Side-chain swaps in a minibinder against the thioesterase YbgC

The starting design was a 91-residue minibinder that laid one strand and its helix against the acyl-CoA thioesterase YbgC from Alphaproteobacteria. Nothing was measured: all structures and outcomes here were computed predictions.

Target sequence: MNKSTSGASAEGIHIYPVRVYYEDTDAAGIVYYANYLKYAERARTEMLRDLGTENARLMKTEGLAFAVRRCGVDFFKPARLDDLLSVETRLIDIGGASVVADQRVKRDNAELVRMELKLACLSLDGRPARLPAAVKTRLEEFRGNVHSKKQ

Starting binder sequence: SSEITIEFEYENDVELTVRDKDGEELPAEAKKVDGKWVATLPVIPGANFTIELEVINEHGEELEVKISAGDISAKDLKELLRALLDLLLNS

Backbone model:
């Protein structure tokens, strides 16, 4: 079942569901801290896919990739085996060669982990590169949906 | 007192700051030994803390990691920091 097809982008928030499995947890059934980074990366990948600019397409057609340049993480409460989590992604800022994302891992509206990431757009040789105009426009439209609902 | 030590390779300078929940600096250091960075930082069981790591890459960009957590084991913190360093330094 494809869980990434929901209309979660309607308010500038993308939602990616994650079920916690044994492989994600330690012997006490608590999710390894580093796995939240993997959940967040999957969520960003699916957000980009829904916007029509997934990572593989960007690499193949534009010779570009995103890399994390800044990562802030707040751990409030642990996730446990068999929890159904939601990873919410919102774009805070969109620059010419960078994007800032706010990502939150939730269980039943309880915020377990909060992340803020700055992603740089890079050419394949690792040097900064500008976001293609079409990509930047799609990201801005996604981010702007929050403001369009204030009428 | 408990400490964790993390080794990683990086050509540029690395600055490490560790603070408790009140913002007070804790003893921590990062130094280059035989071409590798060695970061040593405290582990305080049951306490909240913030770890800040700042690095400037080969393109002059400032890289930053901030972690706020409580009740994390030394093993889990070491693995988390290694994953974050891999994310930032080897991307």
């Amino acid at each position: 079942m494809n869980k990434s097809t929901s209309g979660a982008s309607a308010e500038g928030i993308h939602i990616y569901p994650v079920r916690v499995y044994y492989e994600d947890t330690d012997a006490a059934g608590i999710v390894y801290y580093a796995n939240y980074l993997k959940y967040a990366e999957r969520a960003r990948t699916e957000m980009l896919r829904d916007l029509g600019t997934e990572n593989a397409r960007l690499m193949k057609t534009e010779g570009l990739a995103f890399a994390v340049r800044r990562c802030g993480v707040d751990f409030f409460k642990p996730a446990r085996l068999d929890d159904l989590l939601s990873v919410e992604t919102r774009l805070i800022d969109i620059g010419g060669a960078s994007v800032v994302a706010d990502q939150r891992v939730k269980r039943d509206n309880a915020e377990l982990v909060r992340m803020e990431l700055k992603l740089a757009c890079l050419s394949l040789d690792g040097r900064p590169a500008r976001l293609p105009a079409a990509v930047k426009t799609r990201l801005e439209e996604f981010r702007g949906n929050v403001h369009s609902k204030k009428q | 007192s408990s400490e964790i030590t993390i080794e990683f390779e990086y050509e540029n300078d690395v600055e490490l700051t560790v603070r408790d929940k009140d913002g007070e600096e804790l003893p921590a250091e990062a130094k280059k030994v035989d071409g590798k960075w060695v970061a040593t930082l405290p582990v305080i069981p049951g306490a909240n803390f913030t770890i800040e790591l700042e690095v400037i890459n080969e393109h002059g960009e400032e890289l930053e990691v901030k972690i706020s957590a409580g009740d994390i084991s030394a093993k889990d913190l070491k693995e988390l920091l290694r994953a974050l360093l891999d994310l930032l330094l080897n991307s």

The binder's sixth strand paired with a target strand, with E64, K66 and S68 making backbone hydrogen bonds to target R69, C71, V73 and F75. Binder E61 formed a salt bridge with target R69. Alongside, the helix set L80, L84, L87 and L88 against a largely hydrophobic surface that included target Y33, L37, V68 and F75. Each step made swaps in the best binder so far, called the baseline.

Step 1 combined A47E, in a loop with no stable target contact, and E79R, at a helix position that grazed target Y32. Once these swaps were made, the predicted interaction was strengthened, and both entered the baseline. R79 now rested against target Y32. Arginine can lie along an aromatic ring, a plausible source of the gain, although neither swap was tested alone.

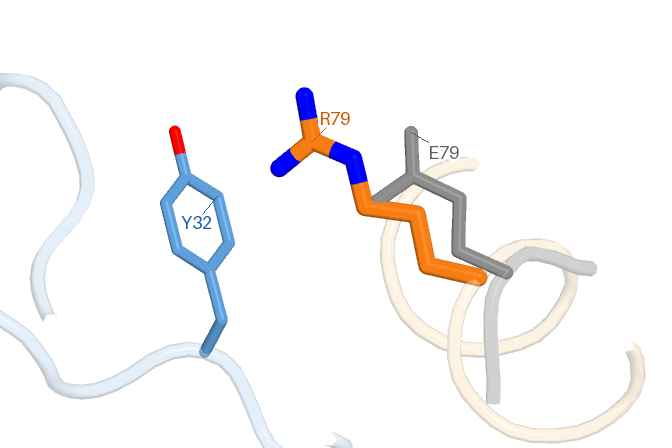
E79R beside target Y32, with the old side chain gray, the new one orange and the target blue. Throughout, dashed lines are the polar contacts of just the one model drawn; only those that persist from model to model count as bonds in the text.

Step 2 tried S68R, where the strand serine hydrogen-bonded to target D74. Checked in silico, it looked like a wash, and the baseline stood. Arginine kept the backbone pairing and touched target D74, but formed no salt bridge, so the opposite charges apparently added little.

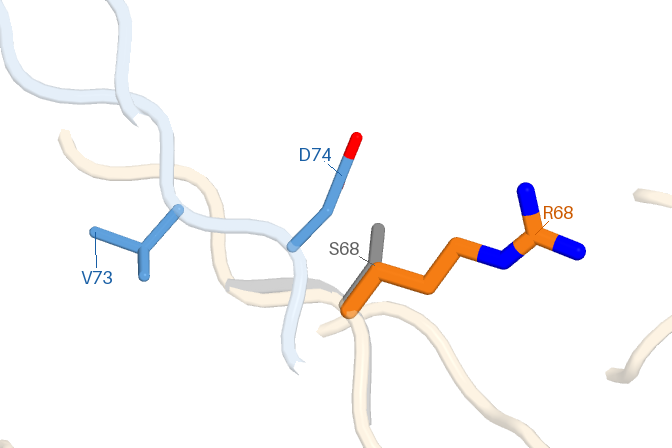
S68R with target V73 and D74.

Step 3 made E61L, replacing the strand glutamate paired with target R69. With this swap, the binder was predicted to grip far worse. Leucine found no lasting contact, the pose shifted, and binder L63 and E64 lost their holds on target R69. The salt bridge probably anchored this end of the strand.

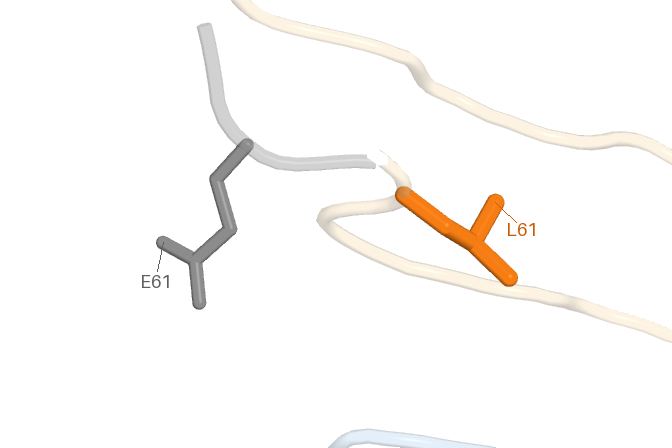
E61L, with the old binder laid onto the new pose and no target residue near enough to draw.

Step 4 combined E64F, L80F and S91N. E64 lay against target R70, L80 nestled among target Y33, A34, L37 and F75, and S91 had no stable contact in this baseline. Relative to the baseline, the modelled variant probably bound worse. F64 kept the same contacts, N91 brushed target A67, and F80 exchanged target A34 for V73. The ring may have fitted less well than leucine, but its effect was not isolated.

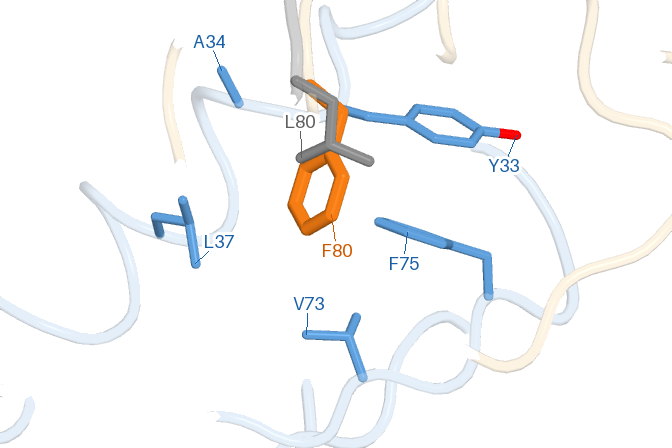
L80F among target Y33, A34, L37, V73 and F75.

Step 5 made L88S, where the helix leucine leaned on target V68 and R69. Frankly, the mutant looked like a step backward in the prediction. Serine only skimmed target V68, suggesting that a small polar group could not replace leucine's hydrophobic cover.

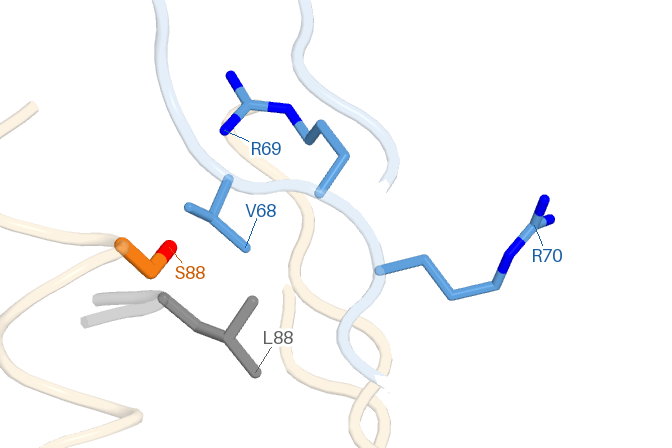
L88S with target V68, R69 and R70.

Step 6 made D76N, at a helix aspartate lying close to the likewise negative target D26. For this variant, binding was expected to be stronger than the baseline's, and the swap was kept. Asparagine settled against target Y32 and Y33 and hydrogen-bonded to the latter's backbone. An amide of nearly the same size likely relieved the repulsion while supplying a hydrogen-bond donor.

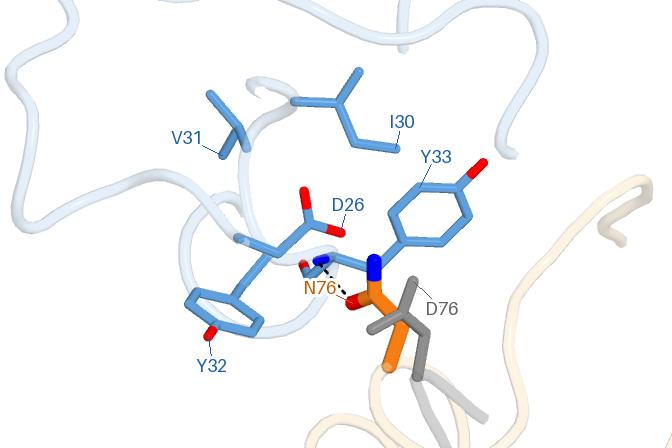
D76N with target D26, Y32 and Y33.

Step 7 combined D71V, L84M and N90Y. Loop residue D71 grazed target Y33; in the helix, L84 touched target L37 and N90 had no regular partner. Once these were made, the modelled interaction was badly undermined. M84 met target C71 and V73 instead of L37, and binder N76 lost its packing against target Y32. Contacts at the other swapped positions were unchanged, which made methionine a suspect without proving it responsible.

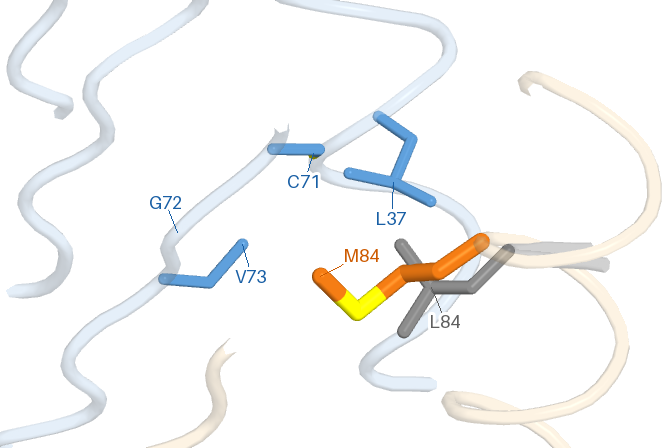
L84M with target L37, C71 and V73.

Step 8 paired two helix swaps, N76P at the contact with target Y32 and Y33, and L87A at the contact with target V68. Checked in silico, the pair looked like a severe downgrade. No reliable placement emerged, so the new contacts could not be read. Proline lacks asparagine's hydrogen-bonding amide and alanine lacks leucine's reach, and either loss could have mattered.

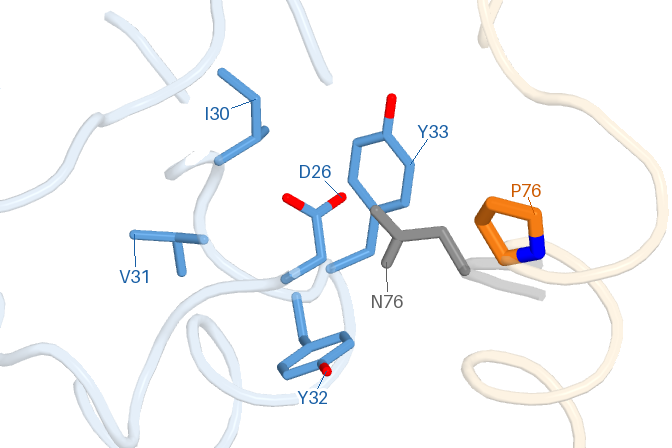
N76P with target D26, Y32 and Y33.

Step 9 combined N57D, S68P and K75L. N57, on the fifth strand, lightly touched target R69, S68 paired with target V73 and F75, and helix residue K75 brushed target Y32. With these swaps, the predicted grip was far worse. D57 and L75 made no lasting contact. P68 touched target F75 but lost the backbone bonds, and pairing also frayed at binder E64 and K66. Proline has no backbone NH to donate, so it plausibly disrupted the strand, though its companions may have contributed.

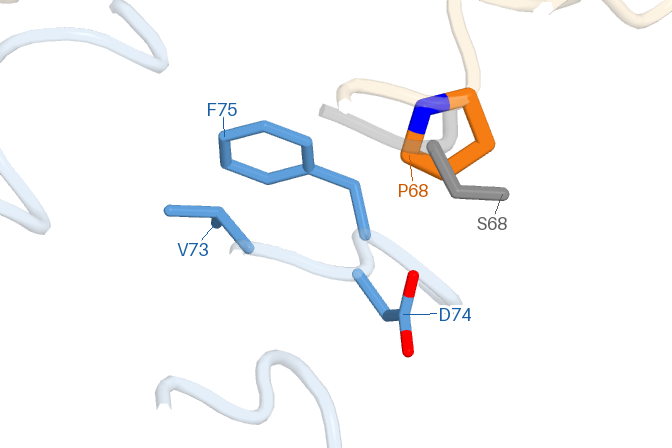
S68P with target V73, D74 and F75.

Step 10 tried N57E alone, at that same glancing contact with target R69. Relative to the baseline, the modelled variant probably bound far worse. E57 had no stable target partner, and binder N76 came away from target Y32, while other contacts appeared elsewhere. These changes did not explain so large a drop.

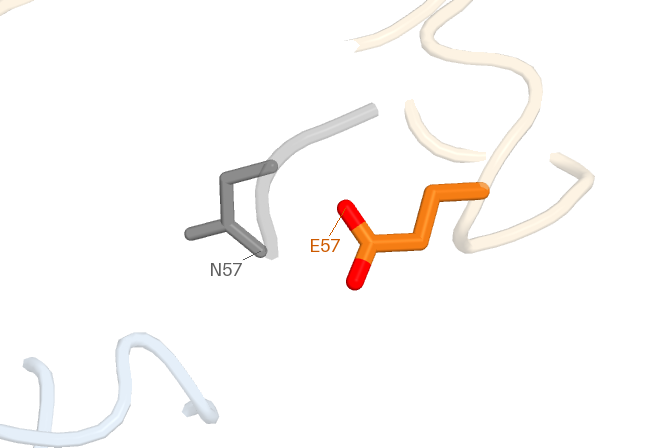
N57E, with the old binder overlaid on the new pose and no target residue within drawing range.

Step 11 paired S68T, beside target D74, with I72M, in a loop resting on target Y33. This mutant looked like a setback in the prediction. T68 kept the pairing and hydrogen-bonded to target D74, and M72 additionally reached target F75, but binder N76 lost its packing against both target tyrosines. That loss may have outweighed the additions.

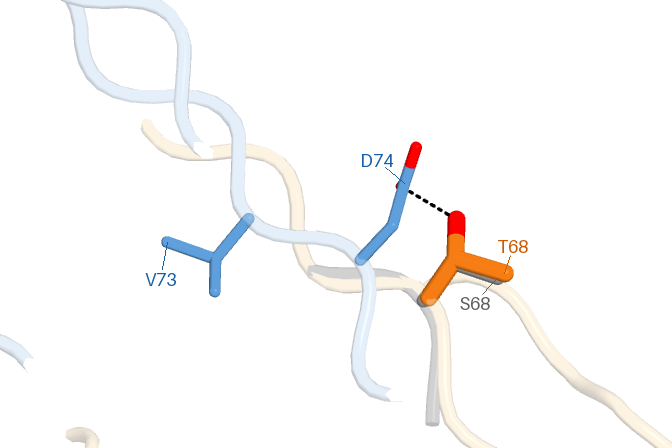
S68T with target V73 and D74.

Step 12 repeated S68R, now on a baseline carrying N76, where the serine still lay against target D74. For this variant, binding was expected to be weaker than the baseline's. Arginine made the same contacts as serine, again without a salt bridge, leaving the decline unexplained.

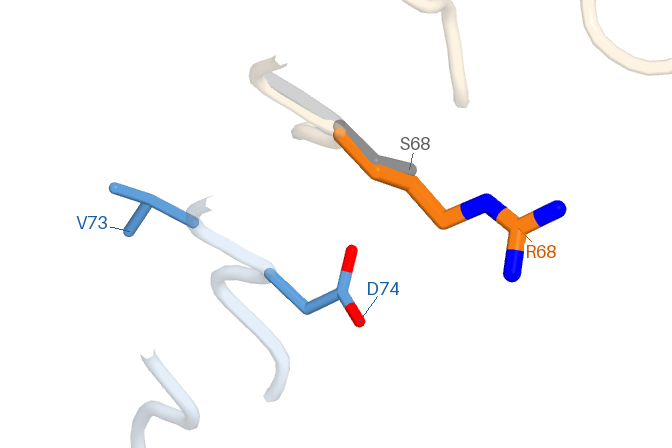
S68R beside target V73 and D74.

Step 13 combined K36R, V65A and S68R. K36, on the fourth strand, had no stable target contact; on the pairing strand, V65 grazed target C71 and S68 touched target D74. Once all three were made, the predicted interaction was strengthened, and they joined the baseline. R68 now formed a salt bridge with target D74, and binder A83 met target A34. R36 still had no partner, and A65 still grazed target C71. Perhaps the smaller alanine let the binder settle differently. Since S68R alone had not helped, the gain seemed to need at least one of its companions.

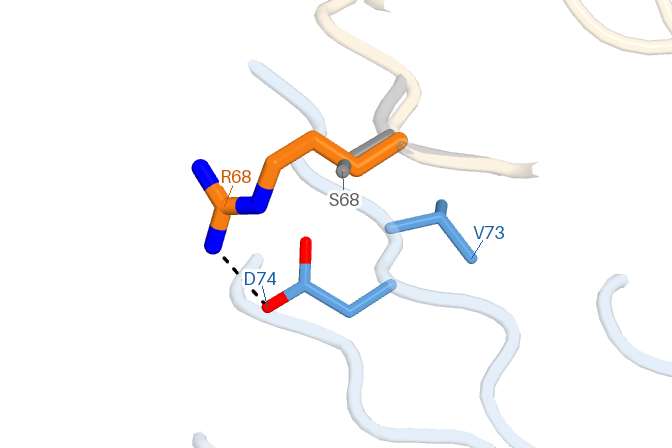
S68R, made alongside K36R and V65A, with target V73 and D74.

Step 14 made I72V, trimming the loop residue that lay on target Y33. Checked in silico, it looked like a wash and was not kept. Valine held the same contact, while binder G70 gained a backbone hydrogen bond to that tyrosine and K75 met target Y32. Isoleucine's extra carbon appeared dispensable.

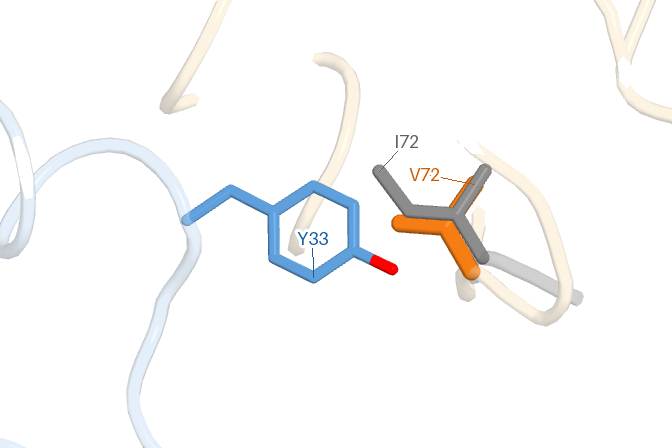
I72V with target Y33.

Step 15 paired A65F, at the light contact with target C71, and S91V, where the terminal serine hydrogen-bonded to the backbone of target V68. With these swaps, the binder was predicted to grip far worse. F65 pressed against target C71, and V91 lay on target A67 without the hydrogen bond. Crowding by the ring or loss of the hydroxyl could have been responsible.

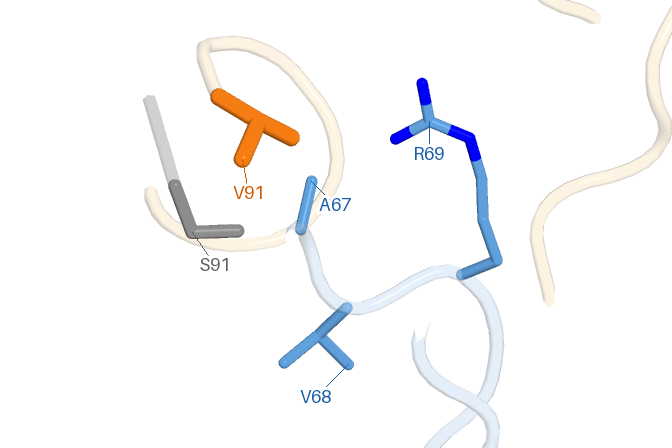
S91V with target A67, V68 and R69.

Step 16 combined E61W, N76Y and R79I. E61 bridged to target R69, N76 engaged target Y32 and Y33, and R79 lay on target Y32. Relative to the baseline, the modelled variant probably bound far worse. It could not be placed with any certainty. Losing the salt bridge while putting a bulky ring beside the target tyrosines was a plausible cause.

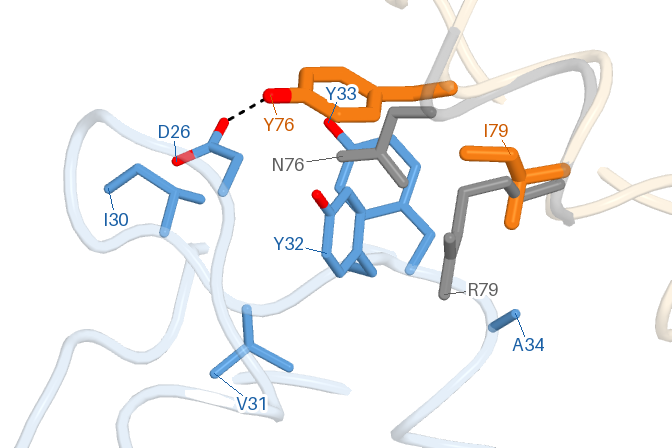
N76Y and R79I with target D26, Y32, Y33 and A34.

Step 17 paired I67K in the strand with L80M in the helix. Both old residues touched target F75, and L80 also touched target Y33. Frankly, the prediction made this mutant look like a long step backward. No trustworthy pose was found. Burying lysine's charge beside a hydrophobic patch could have been costly, though methionine's share was unknown.

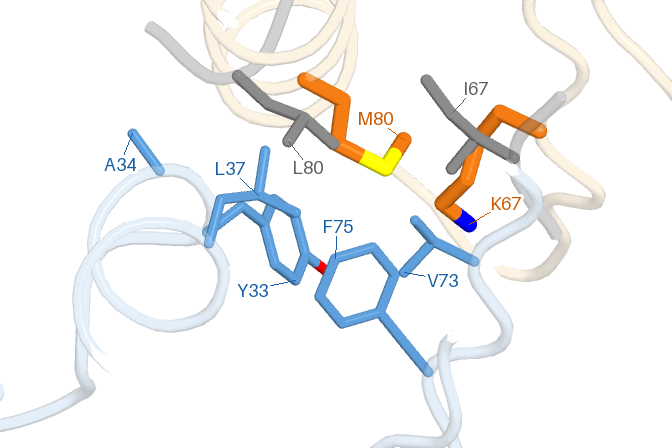
L80M and I67K with target Y33, L37, V73 and F75.

The best design overall came from step 13 and carried K36R, A47E, V65A, S68R, D76N and E79R. Its interface was modelled with confidence, and it was predicted to bind far better than the start.

Final binder sequence: SSEITIEFEYENDVELTVRDKDGEELPAEAKKVDGRWVATLPVIPGENFTIELEVINEHGEELEAKIRAGDISAKNLKRLLRALLDLLLNS

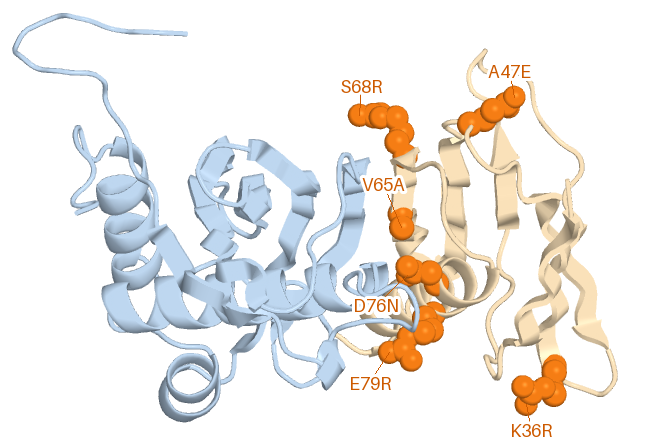
The final complex, with the target pale blue, the binder pale orange and side chains that differ from the start as orange spheres.

Against this target, the predictions favored unbroken backbone pairing through binder positions 64, 66 and 68, with glutamate at 61 facing target R69. Arginine at 68 bridged to target D74, but was favored only together with A65 and R36. Near target D26, Y32 and Y33, a neutral amide at binder position 76 gave the only gain traced to a single swap, and arginine at 79 appeared to suit target Y32. Binder I67, L80, L84 and L87 covered the hydrophobic surface, leucine was preferred to serine at 88, and either isoleucine or valine served at 72.

The predictions disfavored an acid at binder position 57 or 76 and loss of the glutamate at 61. Less certainly, because those swaps came in groups, they also disfavored proline at 68 or 76, a large ring at 65 or 76, lysine at 67, and replacement of the leucines at 80, 84 and 87.